# Designing an antibody Fv against a heme iron utilization protein

The target is a heme iron utilization protein from Opitutae, or possibly one domain of it: MSTPESPLSSQDIARIIGHMNEDHADSVLAYAQHFGRLPEASAAQIVKLDADSLTMNAQIGNDSKTIKVPFGHSLESAHDAHMTMVQMSKAAKRALADKA

The starting Fv, numbered sequentially along each chain: VH: DVQLQESGPSLVKPSQTLSLTCSVTGDSFDREEGSWIRKFPGNRLEYMGYVQYDGNAYYNPSLKSRISITRDTSKNQYYLDLNSVTTEDTATYYCANFLLDYWGQGTLVTVSA VL: DIVLTQSPATLSVTPGNSVSLSCRASQSVKRHLHWYQQKSHESPRLLIKYASTLESGIPSRFSGSGSGTDFTLSINSVETEDFGMYFCQQSLNEQFTFGGGTKLEIK

The two are predicted to dock like this:
């Protein structure tokens, strides 16, 4: 049973950000391209994650742009956060493949 | 795009261990983590547990003394071991990805003397 | 533990009519409630996620509503392909609890 105090600890946030940036960089790029509406982005990294949104830095040419992407629901746990990251990855990759 | 397929015995004797394998093709998330679910006669579904990308697992408390879910990422496989089965473990067993939006075809396992 | 109670257990409907299926949680699952369909001899199929979001490829005659403890799946103008079992499932915690199901059958 999850507690009402804090849905995400700083340790959970760091672990999720690290996993996504290190092991799923293609997904993070897809987030920026699709949800961030930056189809020209060549790289991206998650820099912040809270209960309602993620924030990314995206590389476009020689420039960097900061994007905030809402989840559409509040994260209730690290478990929920991980599910949401995977859901967004599949949605973004599918949307990008359909446009190609 | 994601495909999951259960394999293993269709008949197991009481007190034995039920061992099933799930073979997965899909994106990197689906190859790293997954779930097991079973459907009893009478159409009740029970979530059995998952294994995550880091190897950590969650087990349904009703099963936790008898269940083990593991993975071998080099083979793109997940495993279910359920110890000390009884006839009440007769069910169709499904593997699914972590999100539960892709499911295997299911395999009926009968526990009978 | 979170328990999901679905009602009715069986719902008989003539194709073309609309129906609503109920799922009640023993404690708030906020919006973390999902709906699955399972037809005979098939695996479950995700229909609705997070109470009201239609999964890609699912016909628009399906819709979901609710939050907290009370959730509804609605099917406008039931088609013959819609008969089967419907399950709610919560993802607020690791239990991933399923409801007991509602059988939708031809009247």

All structures and outcomes here come from computed predictions, not from measurements.

## The CDR1 loops and their neighbors

The first design combines heavy-chain F29W with light-chain H32Y, E94Y and F96G. F29 sits among target M20, H24, H82, V86 and S89, H32 hydrogen-bonds to target D80, and E94 and F96 lie by target H79.

The predicted effect on binding is detrimental. W29 and Y32 add hydrogen bonds, but W29 loses target H82 and G96 leaves the interface. No single change can be blamed.

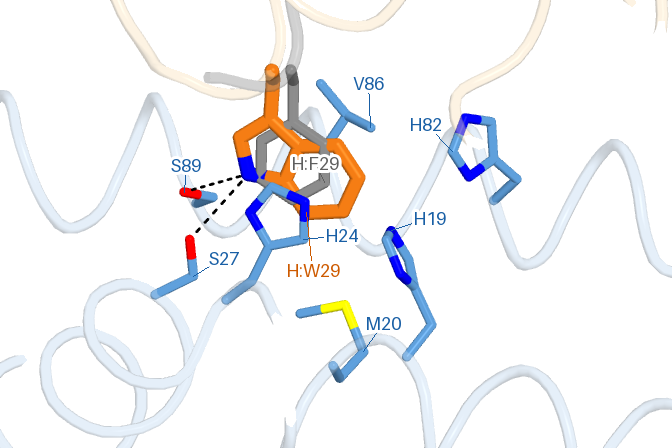
Heavy-chain F29W near target M20, H24 and V86, with the old side chain gray, the new one orange and target residues blue. Throughout, dashed lines are the polar contacts of just the one model drawn; the discussion ignores those that don't recur across predictions.

Next come heavy-chain F29M and light-chain K30S, H32F and Q95L. Besides the F29 and H32 contacts above, K30 forms a salt bridge with target E76, while Q95 has no lasting contact.

Our calculations indicate that this set favors complex formation, and it becomes the template. M29 nestles against target M20, H24 and V86, S30 hydrogen-bonds to E76, and F32 rests against E76 and D80. Flexible methionine may suit its partly hydrophobic patch, though the credit belongs to the group.

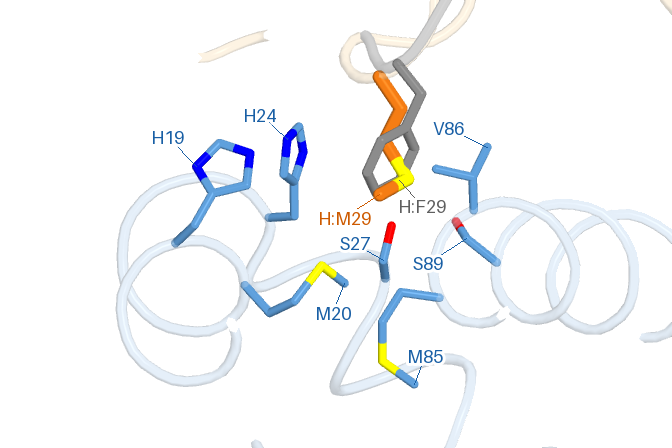
Heavy-chain F29M beside target M20, H24 and V86.

Heavy-chain S28L and Y53N arrive with light-chain Y50H and S91V. S28 hydrogen-bonds to target H24, Y53 lies against H19 and H82, and Y50 and S91 touch M83.

The binder is predicted to end up binding far worse. It cannot be placed reliably on the target, perhaps because two tyrosine surfaces and a hydrogen-bonding serine go at once.

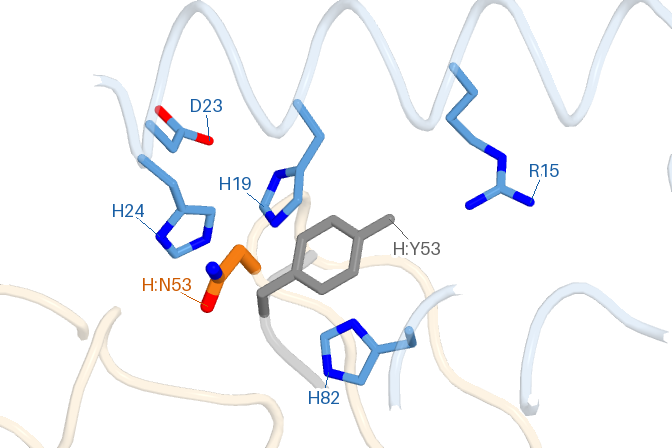
Heavy-chain Y53N near target R15, H19 and H82.

Heavy-chain D27N alters an aspartate that pairs with target K93 but also sits near the like-charged D26.

The result is a much looser predicted binder than the template. N27 only grazes target S89, K90 and K93. Asparagine keeps the shape without the charge, so the salt bridge probably outweighs any repulsion from D26.

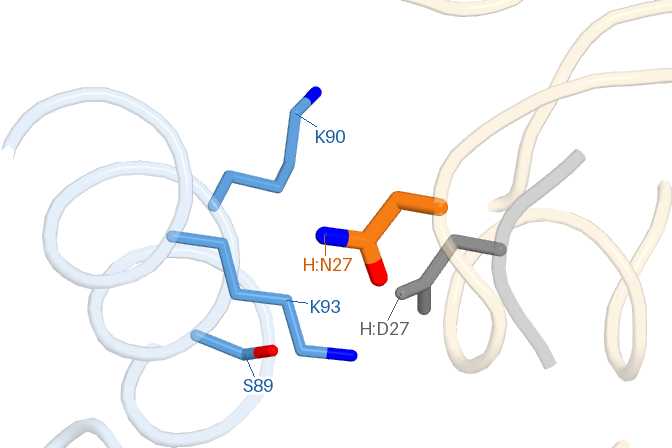
Heavy-chain D27N with target S89, K90 and K93.

Another design joins heavy-chain M29I and E33D to light-chain S30K and F96T. M29 occupies the target's M20 patch, E33 and S30 hydrogen-bond to target H82 and E76 respectively, and F96 touches H79.

The computed effect is strongly detrimental, and no dependable pose emerges. Branching at position 29 or shorter reach at 33 could contribute.

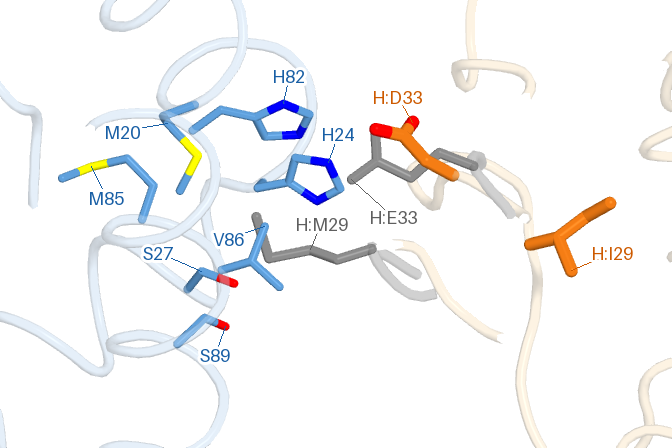
Heavy-chain M29I and E33D, laid onto the template's pose near target M20, H24 and H82.

## The CDR3 loops and the helix around target M83

Heavy-chain F98A comes with light-chain S30K, F32W and F96K. F98 spans target H79, H82, M83 and V86, while the light-chain residues meet target E76, D80 and H79.

Our calculations indicate that the combination strongly disfavors the complex. K30 restores the salt bridge to target E76, W32 reaches H73 and K96 hydrogen-bonds to H79, but A98 retains only M83. Losing the broad phenyl ring is a plausible cause, though it is not tested alone.

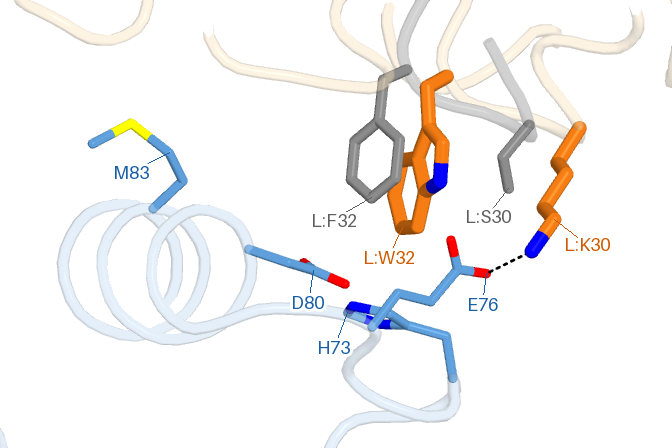
Light-chain F32W and S30K with target H73, E76, D80 and M83.

The next set is heavy-chain S28H, E32Q and L99Y plus light-chain S56D. S28 and E32 hydrogen-bond to target H24, L99 lies along M83, V86, Q87 and K90, and S56 just brushes R94.

Modelled binding ends up far worse, with no trustworthy placement. Larger side chains at 28 and 99 may crowd the interface.

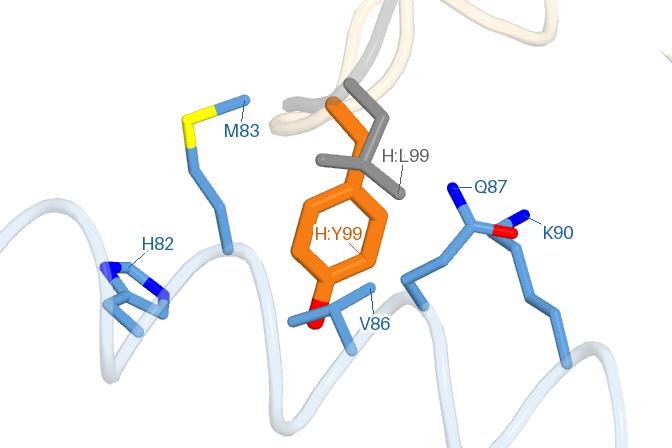
Heavy-chain L99Y, laid onto the template's pose beside target M83, V86, Q87 and K90.

Light-chain E94D shortens a glutamate that only skims target H79.

This gives a far looser predicted binder than the template. D94 actually gains a hydrogen bond to H79, so the contacts do not explain the loss.

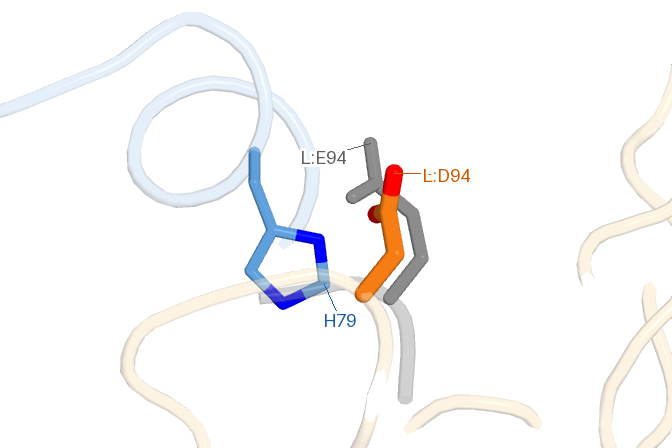
Light-chain E94D beside target H79.

## The light-chain edge

Light-chain V29I slightly enlarges a residue with no persistent target contact.

The predicted effect is neutral, and the template stays. I29 also stays clear of the target, which probably explains the tolerance.

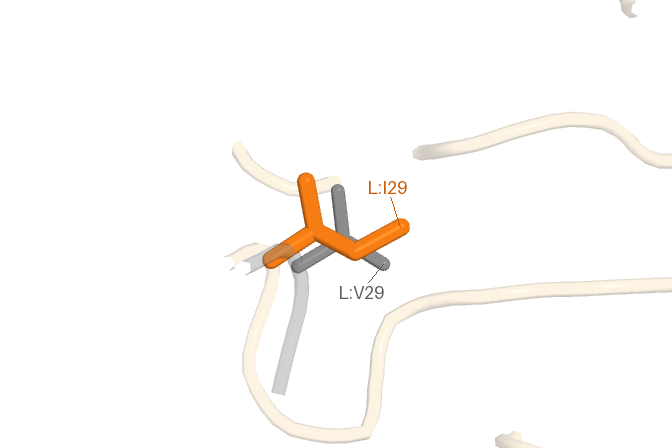
Light-chain V29I, with no target residue close enough to draw.

Light-chain F96S removes a ring that leans on target H79.

Our calculations indicate that the change favors complex formation, and it joins the template. S96 makes no lasting target contact, so the contacts do not account for the gain. The ring appears dispensable, and the earlier designs that removed it all carried other changes.

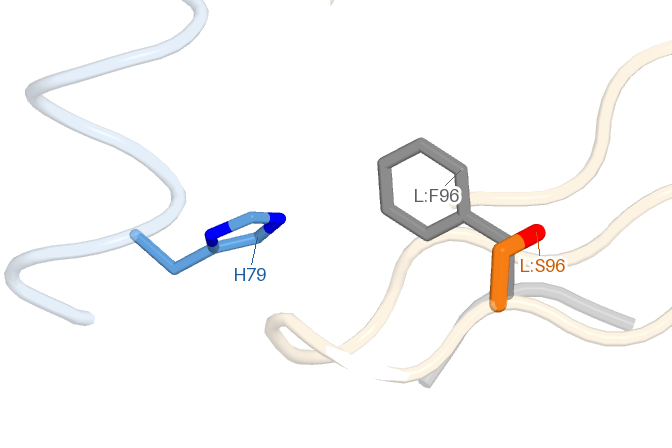
Light-chain F96S near target H79.

## Around the target's charged residues and histidines

Heavy-chain D27K reverses the charge that sits between target D26 and K93.

The binder is expected to bind far worse, and the model finds no reliable pose. Lysine could in principle pair with D26, but it would repel K93. Together with D27N, this suggests the position needs its negative charge.

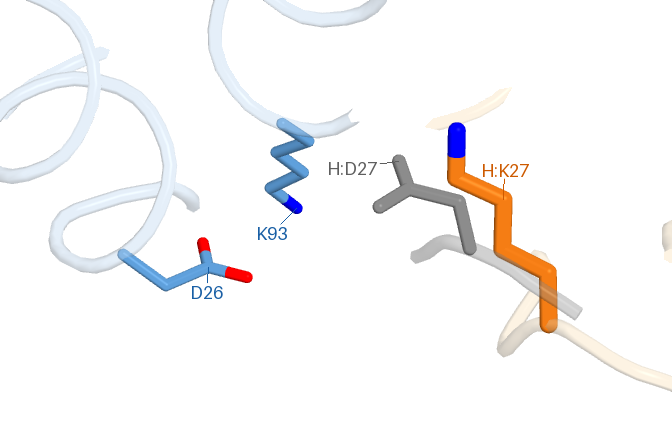
Heavy-chain D27K, laid onto the template's pose with target D26 and K93.

Light-chain S30E replaces the serine that hydrogen-bonds to target E76.

The resulting binder is predicted to be looser than the template. E30 touches E76 without that bond, and the neighboring negative charges probably repel.

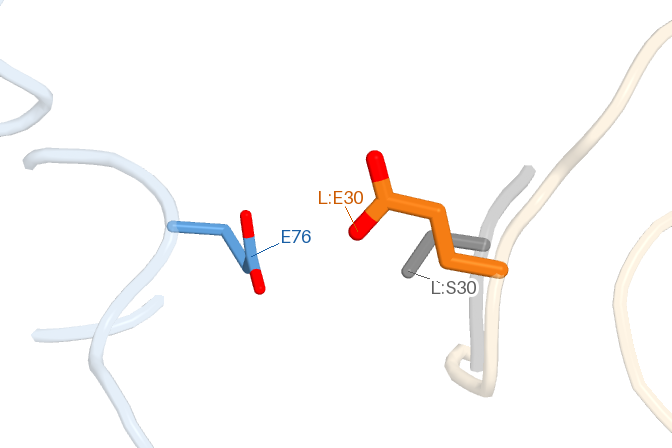
Light-chain S30E beside target E76.

Heavy-chain M29I, E32K, Y53E and F98I go in together. M29 and E32 flank target H24, while Y53 and F98 both touch target H82.

The computed effect is strongly detrimental. The pose shifts, I29 and K32 disengage, and I98 keeps only target M83. E53 hydrogen-bonds to target H19 and H24, which apparently cannot offset the lost packing and the broken D27 salt bridge.

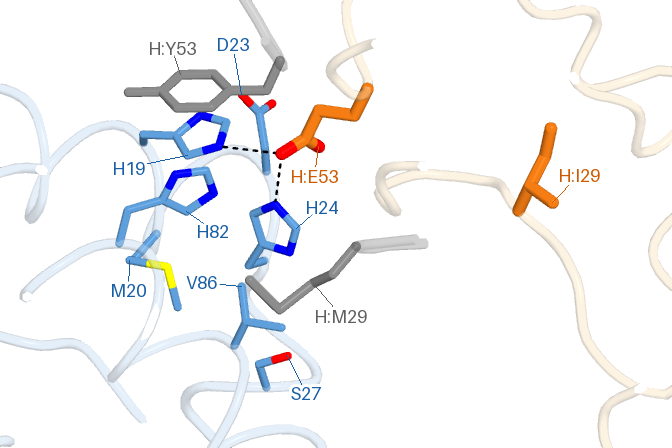
Heavy-chain Y53E and M29I near target H19, M20, H24 and H82.

## The central helix and its flanks

Heavy-chain L99V trims a leucine lying against target M83, V86 and Q87.

Our calculations indicate that this is neutral toward complex formation, so leucine stays. V99 gives up M83 but touches K90, whose salt bridge with light-chain E55 gives way to one with heavy-chain D30. These trades may roughly cancel.

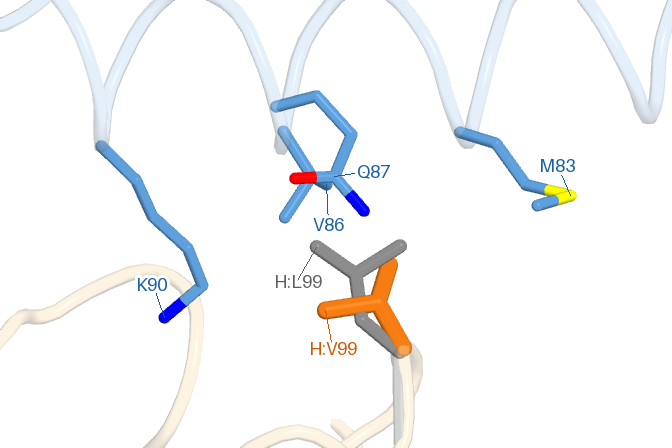
Heavy-chain L99V with target M83, V86, Q87 and K90.

Heavy-chain M29S, Y53T and F98H accompany light-chain Y50S. Between them, the old residues cover the target's M20 patch, H19 and the helix from H79 to Q87.

Predicted binding ends up far worse, without a convincing pose. Every replacement is smaller and more polar, which likely strips away too much packing surface.

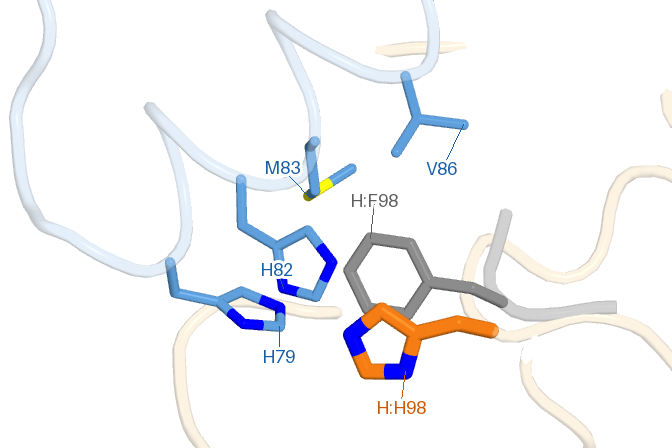
Heavy-chain F98H, laid onto the template's pose by target H79, H82, M83 and V86.

Light-chain S30T adds a methyl group to the serine bonded to target E76.

The result is predicted to bind about as tightly as the template, which keeps serine. T30 preserves the hydrogen bond and adds some packing against E76, suggesting that either small hydroxyl side chain will do.

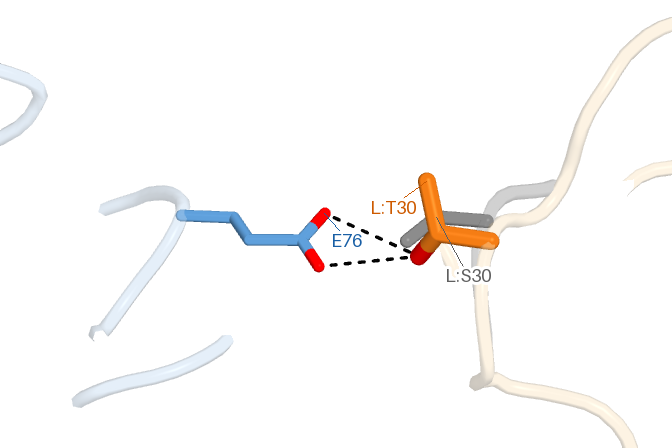
Light-chain S30T beside target E76.

Heavy-chain S28P and D101R are paired with light-chain R31K and K49S. S28 hydrogen-bonds to target H24 and K49 to Q87. D101 forms a salt bridge with target K90, and R31 engages H73 and D80.

The modelled effect is strongly detrimental. Those hydrogen bonds and salt bridges vanish, K31 merely rests against H73, and R101 approaches the like-charged target R94. The combined polar losses probably matter, even though K90 finds other acidic partners.

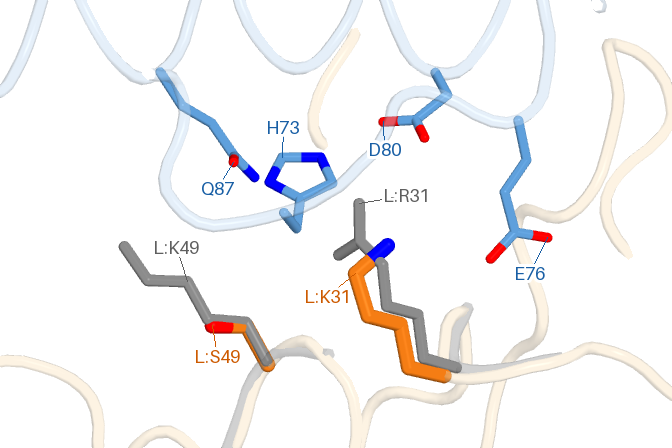
Light-chain R31K and K49S with target H73, E76, D80 and Q87.

Heavy-chain E33T replaces the glutamate that hydrogen-bonds to target H82.

Our calculations indicate that it disfavors complex formation. T33 hardly reaches H82, so it is probably too short to keep the bond.

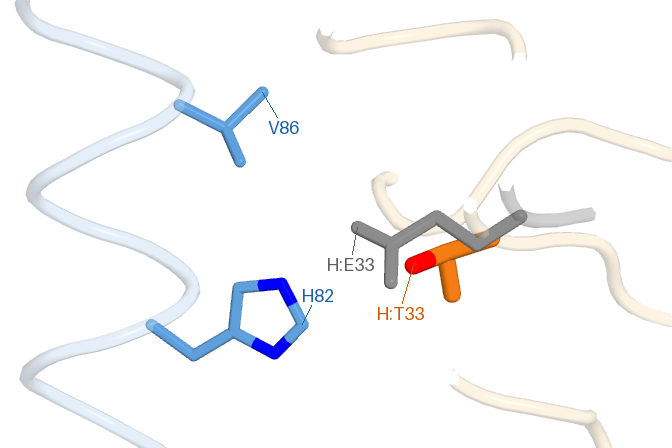
Heavy-chain E33T near target H82 and V86.

## What this target wants

The best design carries heavy-chain F29M and light-chain K30S, H32F, Q95L and F96S. It is predicted to bind far better than the start, with a confidently modelled interface.

Its sequence is: VH: DVQLQESGPSLVKPSQTLSLTCSVTGDSMDREEGSWIRKFPGNRLEYMGYVQYDGNAYYNPSLKSRISITRDTSKNQYYLDLNSVTTEDTATYYCANFLLDYWGQGTLVTVSA VL: DIVLTQSPATLSVTPGNSVSLSCRASQSVSRFLHWYQQKSHESPRLLIKYASTLESGIPSRFSGSGSGTDFTLSINSVETEDFGMYFCQQSLNELSTFGGGTKLEIK

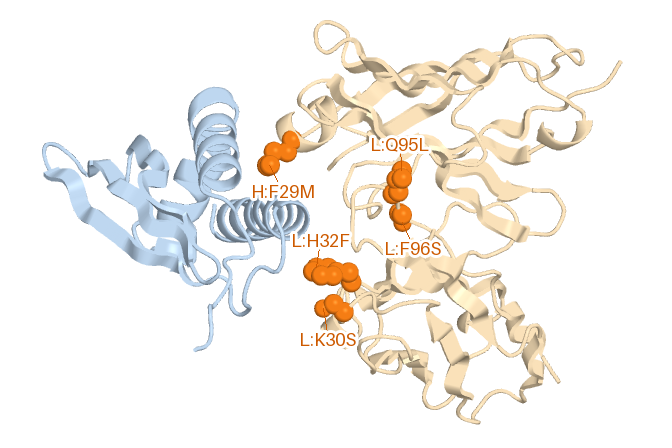
The final complex, with the target pale blue, the binder pale orange and side chains that differ from the start as orange spheres.

The predictions favor hydrophobic and aromatic cover for the target helix from H79 to Q87, supplied by heavy-chain Y53, F98 and leucine or valine at 99, along with light-chain F32 and Y50. Heavy-chain M29 covers the adjoining M20 patch. Except at 99, these preferences rest on grouped changes.

Single changes give firmer guidance. The predictions favor an acid at heavy-chain 27 facing target K93, glutamate at heavy-chain 33 to reach target H82, and serine or threonine at light-chain 30 beside target E76. For less clear reasons, they also prefer serine to phenylalanine at light-chain 96 and glutamate to aspartate at light-chain 94.

They argue against neutralizing or reversing heavy-chain D27, placing an acid beside target E76, or giving up several packing residues or polar pairs at once. An extra hydrogen bond is no guarantee of better predicted binding.